The surface this antibody Fv covers lies on the HVO-2833 C-terminal domain-containing protein of Methanosarcina siciliae. It is built mostly from helices that expose aliphatic and tyrosine side chains among charged ones, with a strand and loop segment near the N-terminus alongside.

Target sequence: MLIWQRGPEFLFKAENLNTDFGSDLKNKIHPTAISVFPNYGLDVITDMNYYFFSKKSPCEEEFFIHTILIDPYSPIYNSYALALVPRLGSKKILKYAIYYDIEAHVRTLLEYLDKKETSSNFVLPWNEYQELLESLV

Starting design: VH: QVQLVQSGAEVKKPGASVKVSCKASGYTFTQFNIHWVRQAPGQGLEWMGYINRDKGIAKYNEKFRGKATMTSDTSASTAYMELSSLRSDDTAVYYCARFIDDEDDEHYWGQGTTVTVSS VL: DIVMTQSPSTLSASVGDRVTITCKASQDKLQIVAWYQQKPGKAPKLLISDNTDLASGVPSRFSGSGSGTEFTLTISSLQPDDFATYFCQQLSSDSSTFGQGTKLEIK

Here is the predicted structure of the unmutated complex.
């Protein structure tokens, strides 16, 4: 199922990748978003796998962005993305936010992390976010 | 290799119009926006706006709204910027550029197109 | 829109000197800042992207730093090829704003 697309690149989800792709196409399909969270010590329960189709592997900032793109108005998916932020080695997030056309949205999320409060209804109240974090480890 | 190649220099009279082209190569044109930047003689760089290459929708610096029209032809991998109702203070070098790169932290500039407006 | 105020406008220095050029943003919006070198008759050349990232092929004597409202380009030991005009650039989805430029001249 297609989630996001721009030019030759797209984000999609599937229960499993049960198609026989040629080796050239297999090299362009990369796990991303919440599917890579176990690599960061985060346990998100899902029966869907998330993939990015591109000539290049996504960077860790893109894992953050792709998680938001699953549902930008979901407090839950935004919270999953925020849980990843302190675990990133590189935090060049705003560069990718501009590339993916979600700069204003990402700035709202980063301000929420800094101030521990928000007037936005696509983030959890800070207390509920903290409880969610505890459930992911 | 990413390249942005612009059309040649133009000499115009006041009141005329000019259309500058910017042909992109070495990447998928629909992946990145193309920006336009002006530099009047002896002056600094001034951002004019960009064309969203995938949707064909332009975003303008308000100073140039109504003066500049930015378009693209995806099948030709080419962006265009048209200036209308030229005045002598439109004399400048006009650059196209690509500013965001998620692979190699590079910004790419065209070679510039000199537009001279004189009577 | 964010206004980038660059200083100094002109800087005289000698080969071997350490030089610092500053851009100040009108607001703290977690700016993404780039730095360019421009020589007469040439397009700007990227030196630094994303506040601190050295562009490909740029000598390591160039460095970028800063956060909040103040951003700096530093040249640790000037070479003859470094005499040029330098610009900072702020990037966002809505606009791109350049500083006024700093002309770096031989003393």
């Amino acid at each position: 199922m297609l989630i996001w697309q721009r030019g030759p690149e797209f984000l999609f989800k599937a229960e499993n990748l049960n198609t026989d792709f040629g080796s050239d196409l297999k090299n362009k399909i990369h796990p991303t978003a919440i599917s890579v969270f176990p690599n960061y010590g985060l346990d998100v329960i899902t029966d869907m796998n998330y993939y990015f189709f591109s000539k290049k592997s996504p960077c860790e900032e893109e894992f953050f962005i792709h998680t938001i793109l699953i549902d930008p108005y979901s407090p839950i998916y935004n919270s999953y993305a925020l849980a990843l932020v302190p675990r990133l080695g590189s935090k060049k997030i705003l560069k990718y936010a501009i590339y993916y056309d979600i700069e204003a949205h990402v700035r709202t999320l980063l301000e929420y992390l800094d101030k521990k409060e928000t007037s936005s209804n696509f983030v959890l109240p800070w207390n509920e976010y903290q409880e969610l974090l505890e459930s992911l480890v | 290799q990413v390249q942005l190649v612009q059309s040649g220099a133009e000499v115009k009279k006041p009141g005329a119009s000019v259309k500058v082209s910017c042909k992109a190569s070495g990447y998928t044109f629909t992946q990145f926006n193309i920006h336009w930047v002006r530099q009047a003689p002896g002056q600094g760089l001034e951002w004019m706006g960009y064309i969203n290459r995938d949707k064909g929708i332009a975003k303008y610096n308000e100073k140039f709204r109504g003066k500049a029209t930015m378009t693209s032809d995806t099948s030709a991998s080419t962006a265009y910027m048209e200036l209308s109702s030229l005045r002598s203070d439109d004399t400048a070098v006009y650059y196209c550029a690509r500013f965001i790169d998620d692979e190699d932290d590079e910004h790419y500039w065209g070679q510039g197109t000199t537009v001279t407006v004189s009577s | 829109d964010i206004v980038m105020t660059q200083s100094p406008s002109t800087l005289s220095a000698s080969v071997g000197d350490r030089v610092t050029i500053t851009c100040k943003a009108s607001q703290d919006k977690l700016q993404i800042v780039a730095w360019y070198q421009q020589k007469p008759g040439k397009a700007p050349k990227l030196l630094i992207s994303d506040n601190t990232d050295l562009a490909s092929g740029v000598p390591s004597r160039f460095s970028g730093s800063g956060s909040g409202t103040e951003f700096t380009l530093t040249i640790s030991s000037l070479q003859p090829d470094d005499f040029a005009t330098y610009f900072c650039q702020q990037l966002s989805s809505d606009s791109s704003t350049f500083g006024q430029g700093t002309k770096l001249e031989i003393k």

All structures and binding changes described here are computed predictions, not experimental observations. Binder residues are called heavy or light, and numbering runs sequentially along each chain rather than by an antibody scheme. Each mutant is made from, and compared with, the working design, meaning the best one so far.

## Heavy I100L

Heavy I100, in CDR-H3, rests against target I98 and Y99. Consider the edit I100L, which moves the branch point of the side chain. Relative to the starting design, predicted affinity is neither appreciably raised nor lowered, and isoleucine stays.

Leucine keeps the contact with target I98 but gives up Y99. The position seems to tolerate either aliphatic shape, perhaps because other heavy residues also cover that tyrosine.

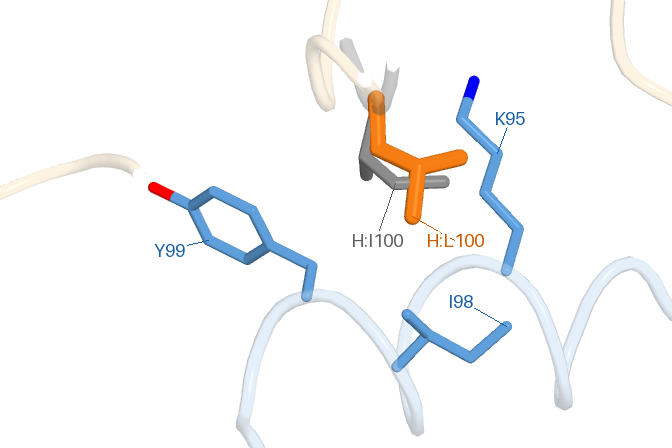
Heavy I100L, with the old side chain in gray, the new one in orange, and target K95, I98 and Y99 in blue. Dashes in these pictures mark polar contacts in a single prediction; some don't hold up in repeat predictions, and the text doesn't count them.

## Heavy T28L

Heavy T28, in CDR-H1, sits against the loop residue P8 of the target. The T28L edit greatly decreases predicted affinity and is not kept.

The mutant cannot be placed reliably on the target, so its contacts are unknown. One possibility is that leucine is too bulky for a spot where the small, polar threonine fits against the proline ring.

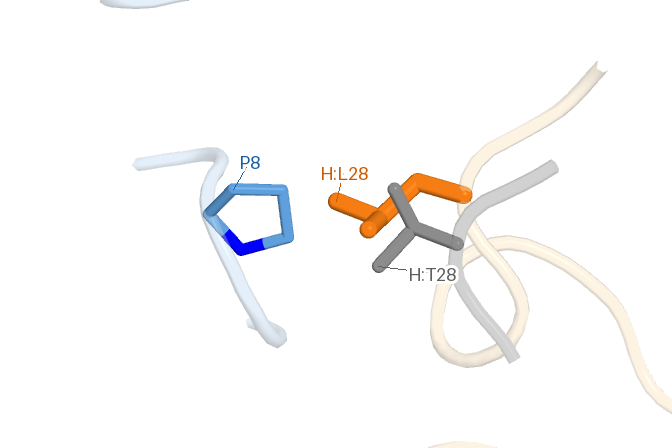
Heavy T28L beside target P8.

## Heavy D102I

Heavy D102, in CDR-H3, forms a salt bridge with target K56, makes a backbone hydrogen bond to target Y96 and touches target Y99. It also lies close to target E9 and E62, which share its negative charge. After D102I, the binder is expected to gain affinity, and this mutant becomes the working design.

Isoleucine lies against target K95, Y96 and Y99. Relief from repulsion, together with more nonpolar contact, probably outweighs the lost polar bonds. A salt bridge can be a poor bargain when it holds a charge next to others of the same sign.

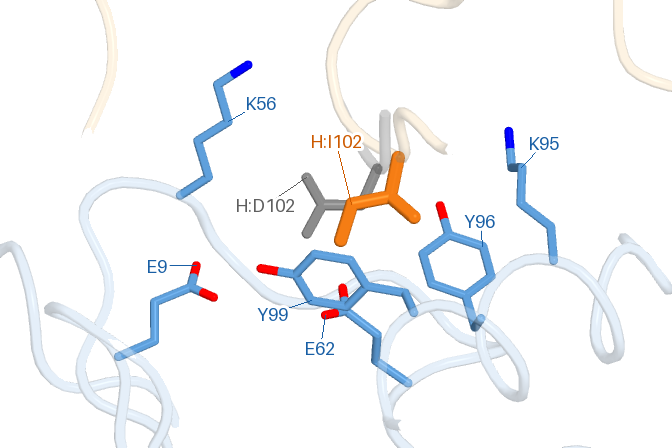
Heavy D102I among target E9, K56, E62, K95, Y96 and Y99.

## Heavy T30V and light Q31K

This mutant pairs heavy T30V in CDR-H1 with light Q31K in CDR-L1. The threonine only grazes target R6 and G7, and the glutamine has no lasting contact with the target. The predicted binding outlook is positive, and both edits are carried forward.

Heavy V30 grazes the same two residues, light K31 just reaches target L94, and heavy E103 gains a backbone hydrogen bond to target K56. These small differences do not clearly explain the gain, and neither edit can be credited alone.

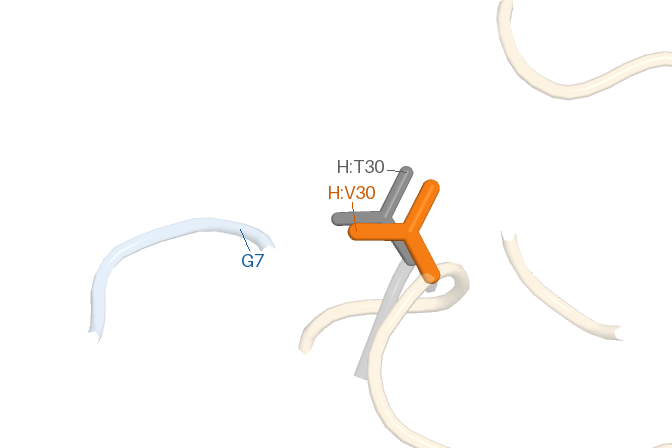
Heavy T30V near target G7.

## Light L91H and light S92R

Light L91H and S92R alter neighbors in CDR-L3. Both original residues brush target I98, and the serine also brushes target E103. In modelled binding, the mutant is severely impaired, and the working design stands.

Light H91 makes fuller contact with target I98, while light R92 presses against target R107. Elsewhere, heavy R53 loses its contact with target R6 and its hydrogen bond to the backbone of target Y99, and heavy E103 loses its bond to target K56. Repulsion between light R92 and target R107 is a plausible cause, though the histidine may contribute.

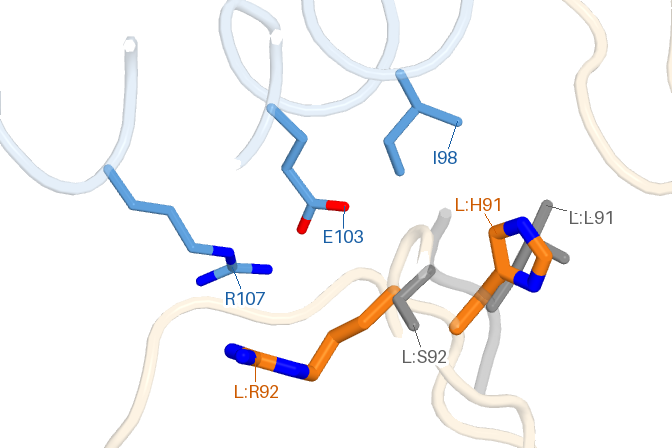
Light L91H and S92R with target I98, E103 and R107.

## Heavy V30D

Heavy V30D puts a negative charge where valine skims target R6 and G7. In silico, the edit should lower affinity, so valine stays.

Aspartate remains at the fringe and forms no salt bridge with target R6. Heavy D54 gains contact with that arginine and light D50 pairs with target K92, but heavy E103 loses its backbone hydrogen bond to target K56. The cost may come from partly shielding a charge from water without giving it a partner.

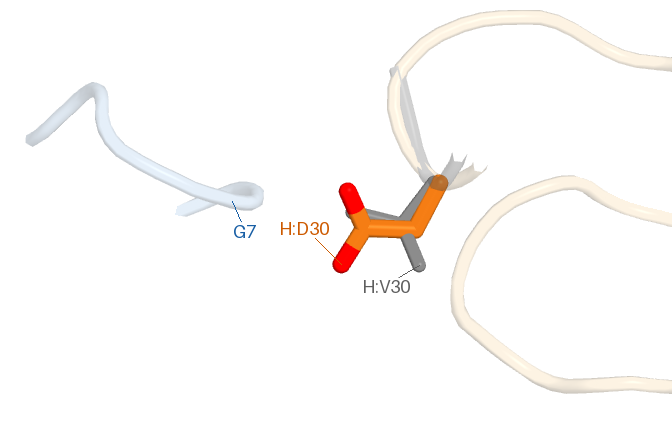
Heavy V30D near target G7.

## Light D50P and light S92R

Here light D50P in CDR-L2 accompanies light S92R. Light D50 lies against target K92 and K95 and forms a salt bridge with the latter, while light S92 has only glancing contact with target I98 and E103. Relative to the working design, predicted affinity is sharply lowered, and both edits are dropped.

No dependable bound arrangement emerges. Proline cannot make the salt bridge and may distort the loop. Light S92R is also common to this mutant and an earlier one that fares badly, which casts suspicion on it without isolating its effect.

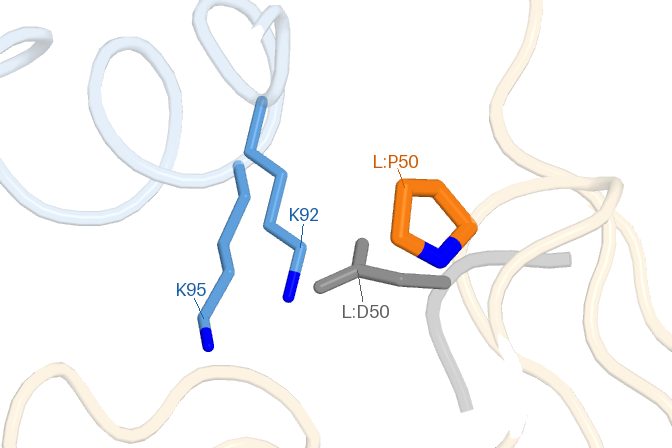
Light D50P with target K92 and K95.

## Light L91M and light S93Y

Light L91M and S93Y both fall in CDR-L3. The leucine is in faint contact with target I98, and the serine holds target E103 through both backbone and side-chain hydrogen bonds. Together the edits greatly decrease computed affinity, and neither is kept.

Methionine stays at the edge of target I98. Tyrosine retains the backbone bond and leans on target E103 and A104, but the side-chain hydrogen bond is gone. Light D50 gains a salt bridge with target K92. Serine's short reach may be what positions a hydroxyl for the glutamate, although the methionine could share the blame.

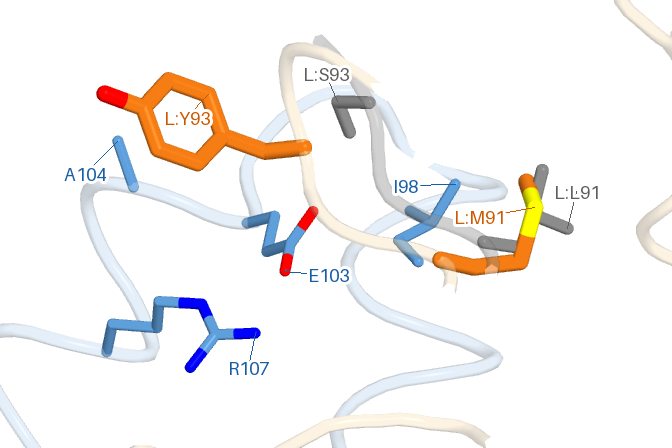
Light L91M and S93Y with target I98, E103, A104 and R107.

## Heavy V30W

Heavy V30W places a large aromatic ring where valine only just meets target R6 and G7. After this edit, the binder is predicted to lose affinity relative to the working design, which is retained.

Tryptophan settles on target G7 and P8. Heavy T28 and Q31 both lose contact with that proline, and heavy Q31 loses its hydrogen bond to target Y99. New contacts form between heavy D54 and target R6, heavy D101 and target K95, and light D50 and target K92. The ring appears to displace its neighbors at a cost these additions do not repay.

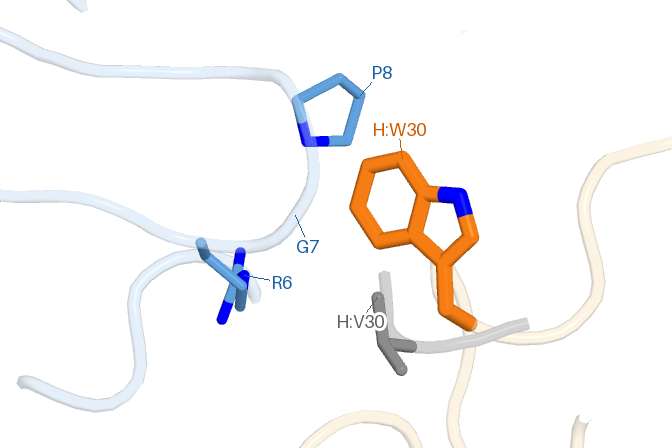
Heavy V30W with target R6, G7 and P8.

## Light L30Y and light S93F

Light L30Y and S93F introduce rings into CDR-L1 and CDR-L3. Light L30 touches target L94 and makes a backbone hydrogen bond to target R107, while light S93 is hydrogen-bonded to target E103. The computed binding outlook is strongly negative, and the pair is set aside.

The mutant's position on the target is too uncertain to read contacts from. Phenylalanine has no hydroxyl to offer target E103, and either ring could crowd the helices. The result fits a preference for serine at light 93, but both aromatic replacements come with a second edit.

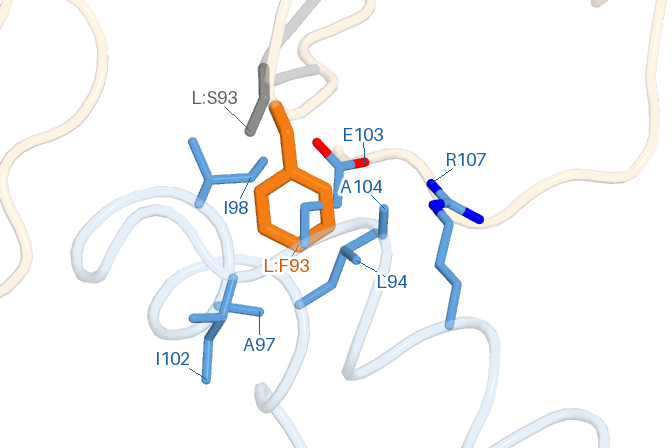
Light S93F, with the mutant laid onto the earlier design's pose, near target L94, I98, E103, A104 and R107.

## Heavy Q31L and light I32L

This mutant combines heavy Q31L with light I32L. Heavy Q31, in CDR-H1, touches target P8 and hydrogen-bonds to target E9 and Y99. Light I32, in CDR-L1, rests on target L94 and K95. Predicted binding is essentially unchanged, and the working design stays as it is.

Heavy L31 trades the hydrogen bonds for packing against target R6, E9 and Y99. Light L32 keeps only target K95, and heavy E103 loses its backbone bond to target K56. The new packing may roughly balance what is lost.

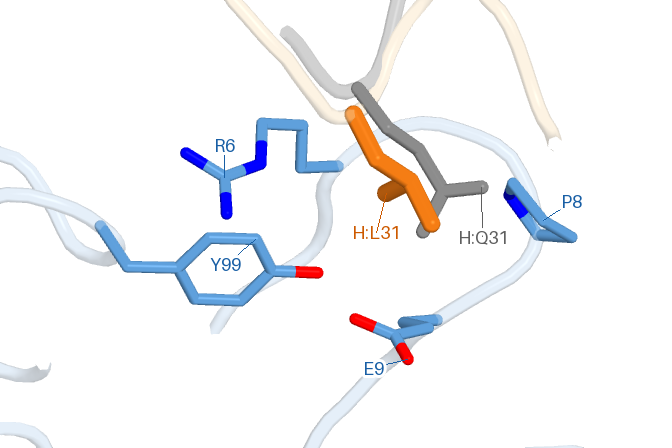
Heavy Q31L with target R6, P8, E9 and Y99.

## Heavy V30Y and light L30E

Heavy V30Y replaces the valine bordering target R6 and G7. Light L30E replaces the leucine that touches target L94 and bonds through its backbone to target R107. In silico, the pair should lower affinity, and it is not carried forward.

Light E30 preserves both contacts. Heavy Y30 covers target G7 and P8, and the same additional contacts appear elsewhere as with tryptophan. Heavy T28 and Q31 again lose target P8, and heavy R53 loses its bond to the backbone of target Y99. The repetition suggests that large rings at heavy 30 disturb CDR-H1, though a charge beside target L94 may also be costly.

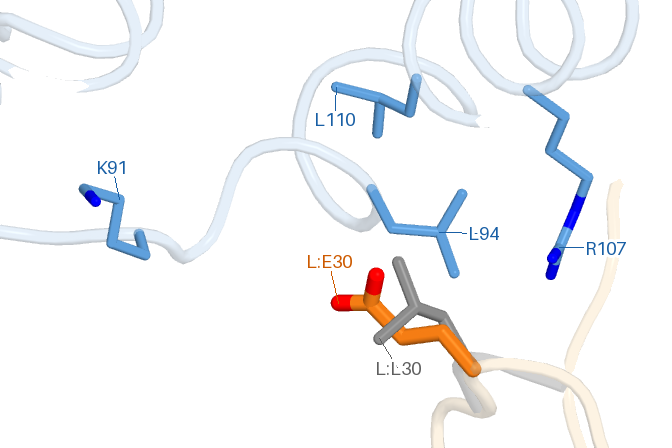
Light L30E with target K91, L94, R107 and L110.

## Heavy R53P and light I32L

Consider heavy R53P together with light I32L. Heavy R53, in CDR-H2, forms a salt bridge with target D101 and a hydrogen bond to the backbone of target Y99, and it lies against the similarly charged target R6. Light I32 contacts target L94 and K95. Predicted affinity is raised, and both edits enter the working design.

Proline hardly reaches target R6, which now hydrogen-bonds to heavy N33 and to the backbones of heavy V30 and Q31. Light L32 again keeps only target K95, and heavy E103 loses its bond to target K56. Removing a competing positive charge plausibly lets target R6 settle against CDR-H1. The earlier neutral mutant containing light I32L fits that reading, but neither edit is tested alone.

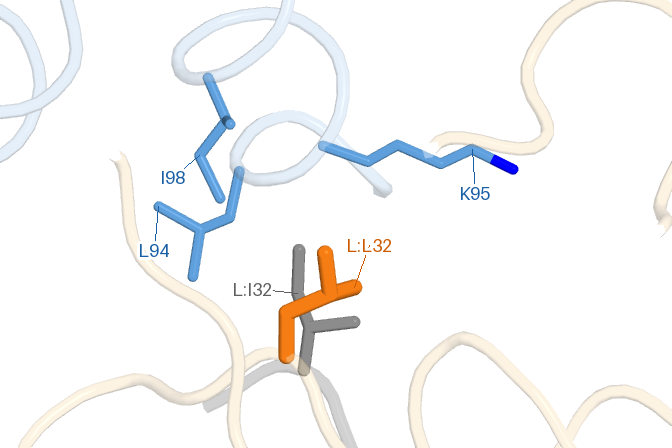
Light I32L with target L94, K95 and I98.

## Heavy Q31L

Heavy Q31L now comes on its own. In the working design, the glutamine touches target P8 and E9, hydrogen-bonds to target E9 and Y99, and bonds through its backbone to target R6. The edit does not appreciably alter predicted affinity, so glutamine stays.

Leucine lies against target R6 and E9 and makes backbone hydrogen bonds to target R6 and Y99, while light D50 gains a salt bridge with target K92. As before, packing seems able to stand in for the polar side chain.

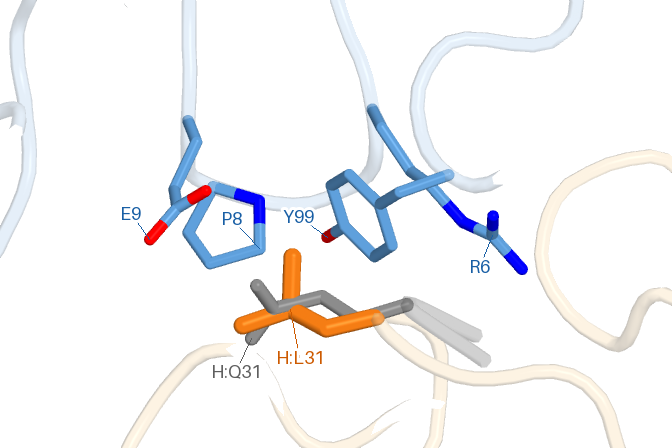
Heavy Q31L beside target R6, P8, E9 and Y99.

## The resulting design

The best design overall carries heavy T30V, R53P and D102I with light Q31K and I32L. It is predicted to bind far better than the start, and its interface is modelled with confidence.

Final sequence: VH: QVQLVQSGAEVKKPGASVKVSCKASGYTFVQFNIHWVRQAPGQGLEWMGYINPDKGIAKYNEKFRGKATMTSDTSASTAYMELSSLRSDDTAVYYCARFIDIEDDEHYWGQGTTVTVSS VL: DIVMTQSPSTLSASVGDRVTITCKASQDKLKLVAWYQQKPGKAPKLLISDNTDLASGVPSRFSGSGSGTEFTLTISSLQPDDFATYFCQQLSSDSSTFGQGTKLEIK

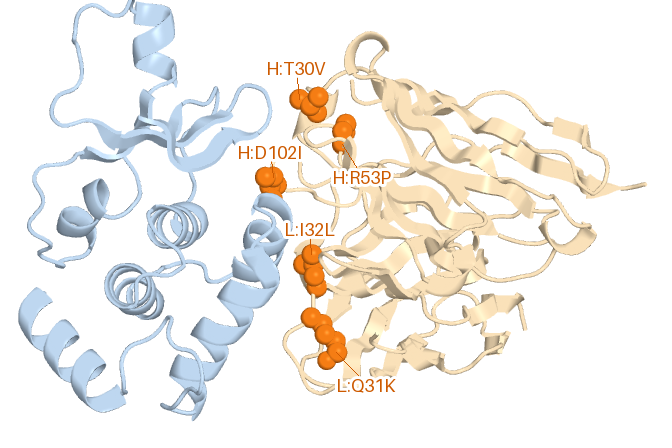
The whole final complex, with the target in pale blue, the binder in pale orange and the side chains that differ from the start as orange spheres.

## What this target wants

The predictions favor nonpolar side chains over the target helix bearing K95, Y96, I98 and Y99. Heavy F32, I100 and I102 supply them, with leucine about as good at heavy 100, while light L30 and L32 extend the cover across target L94 and K95. Complementary charges surround this patch: light D53 pairs with target K92, light D50 and heavy D101 with target K95, and heavy K55 with target D101.

Near the target's N-terminus, the favored arrangement has a small threonine at heavy 28 against target P8 and a compact, uncharged residue at heavy 30. Target R6 finds hydrogen-bond partners in heavy N33, heavy N52 and the CDR-H1 backbone, and heavy 31 accepts glutamine or leucine. In CDR-L3, the predictions favor keeping light L91, S92 and S93, with the last bonded to target E103, although that evidence comes entirely from paired edits.

The predictions disfavor an acid at heavy 30 or 102, leucine at heavy 28 and large rings at heavy 30. With less certainty, they also argue against proline at light 50, aromatic residues at light 30 or 93, and arginine facing target R6 or R107.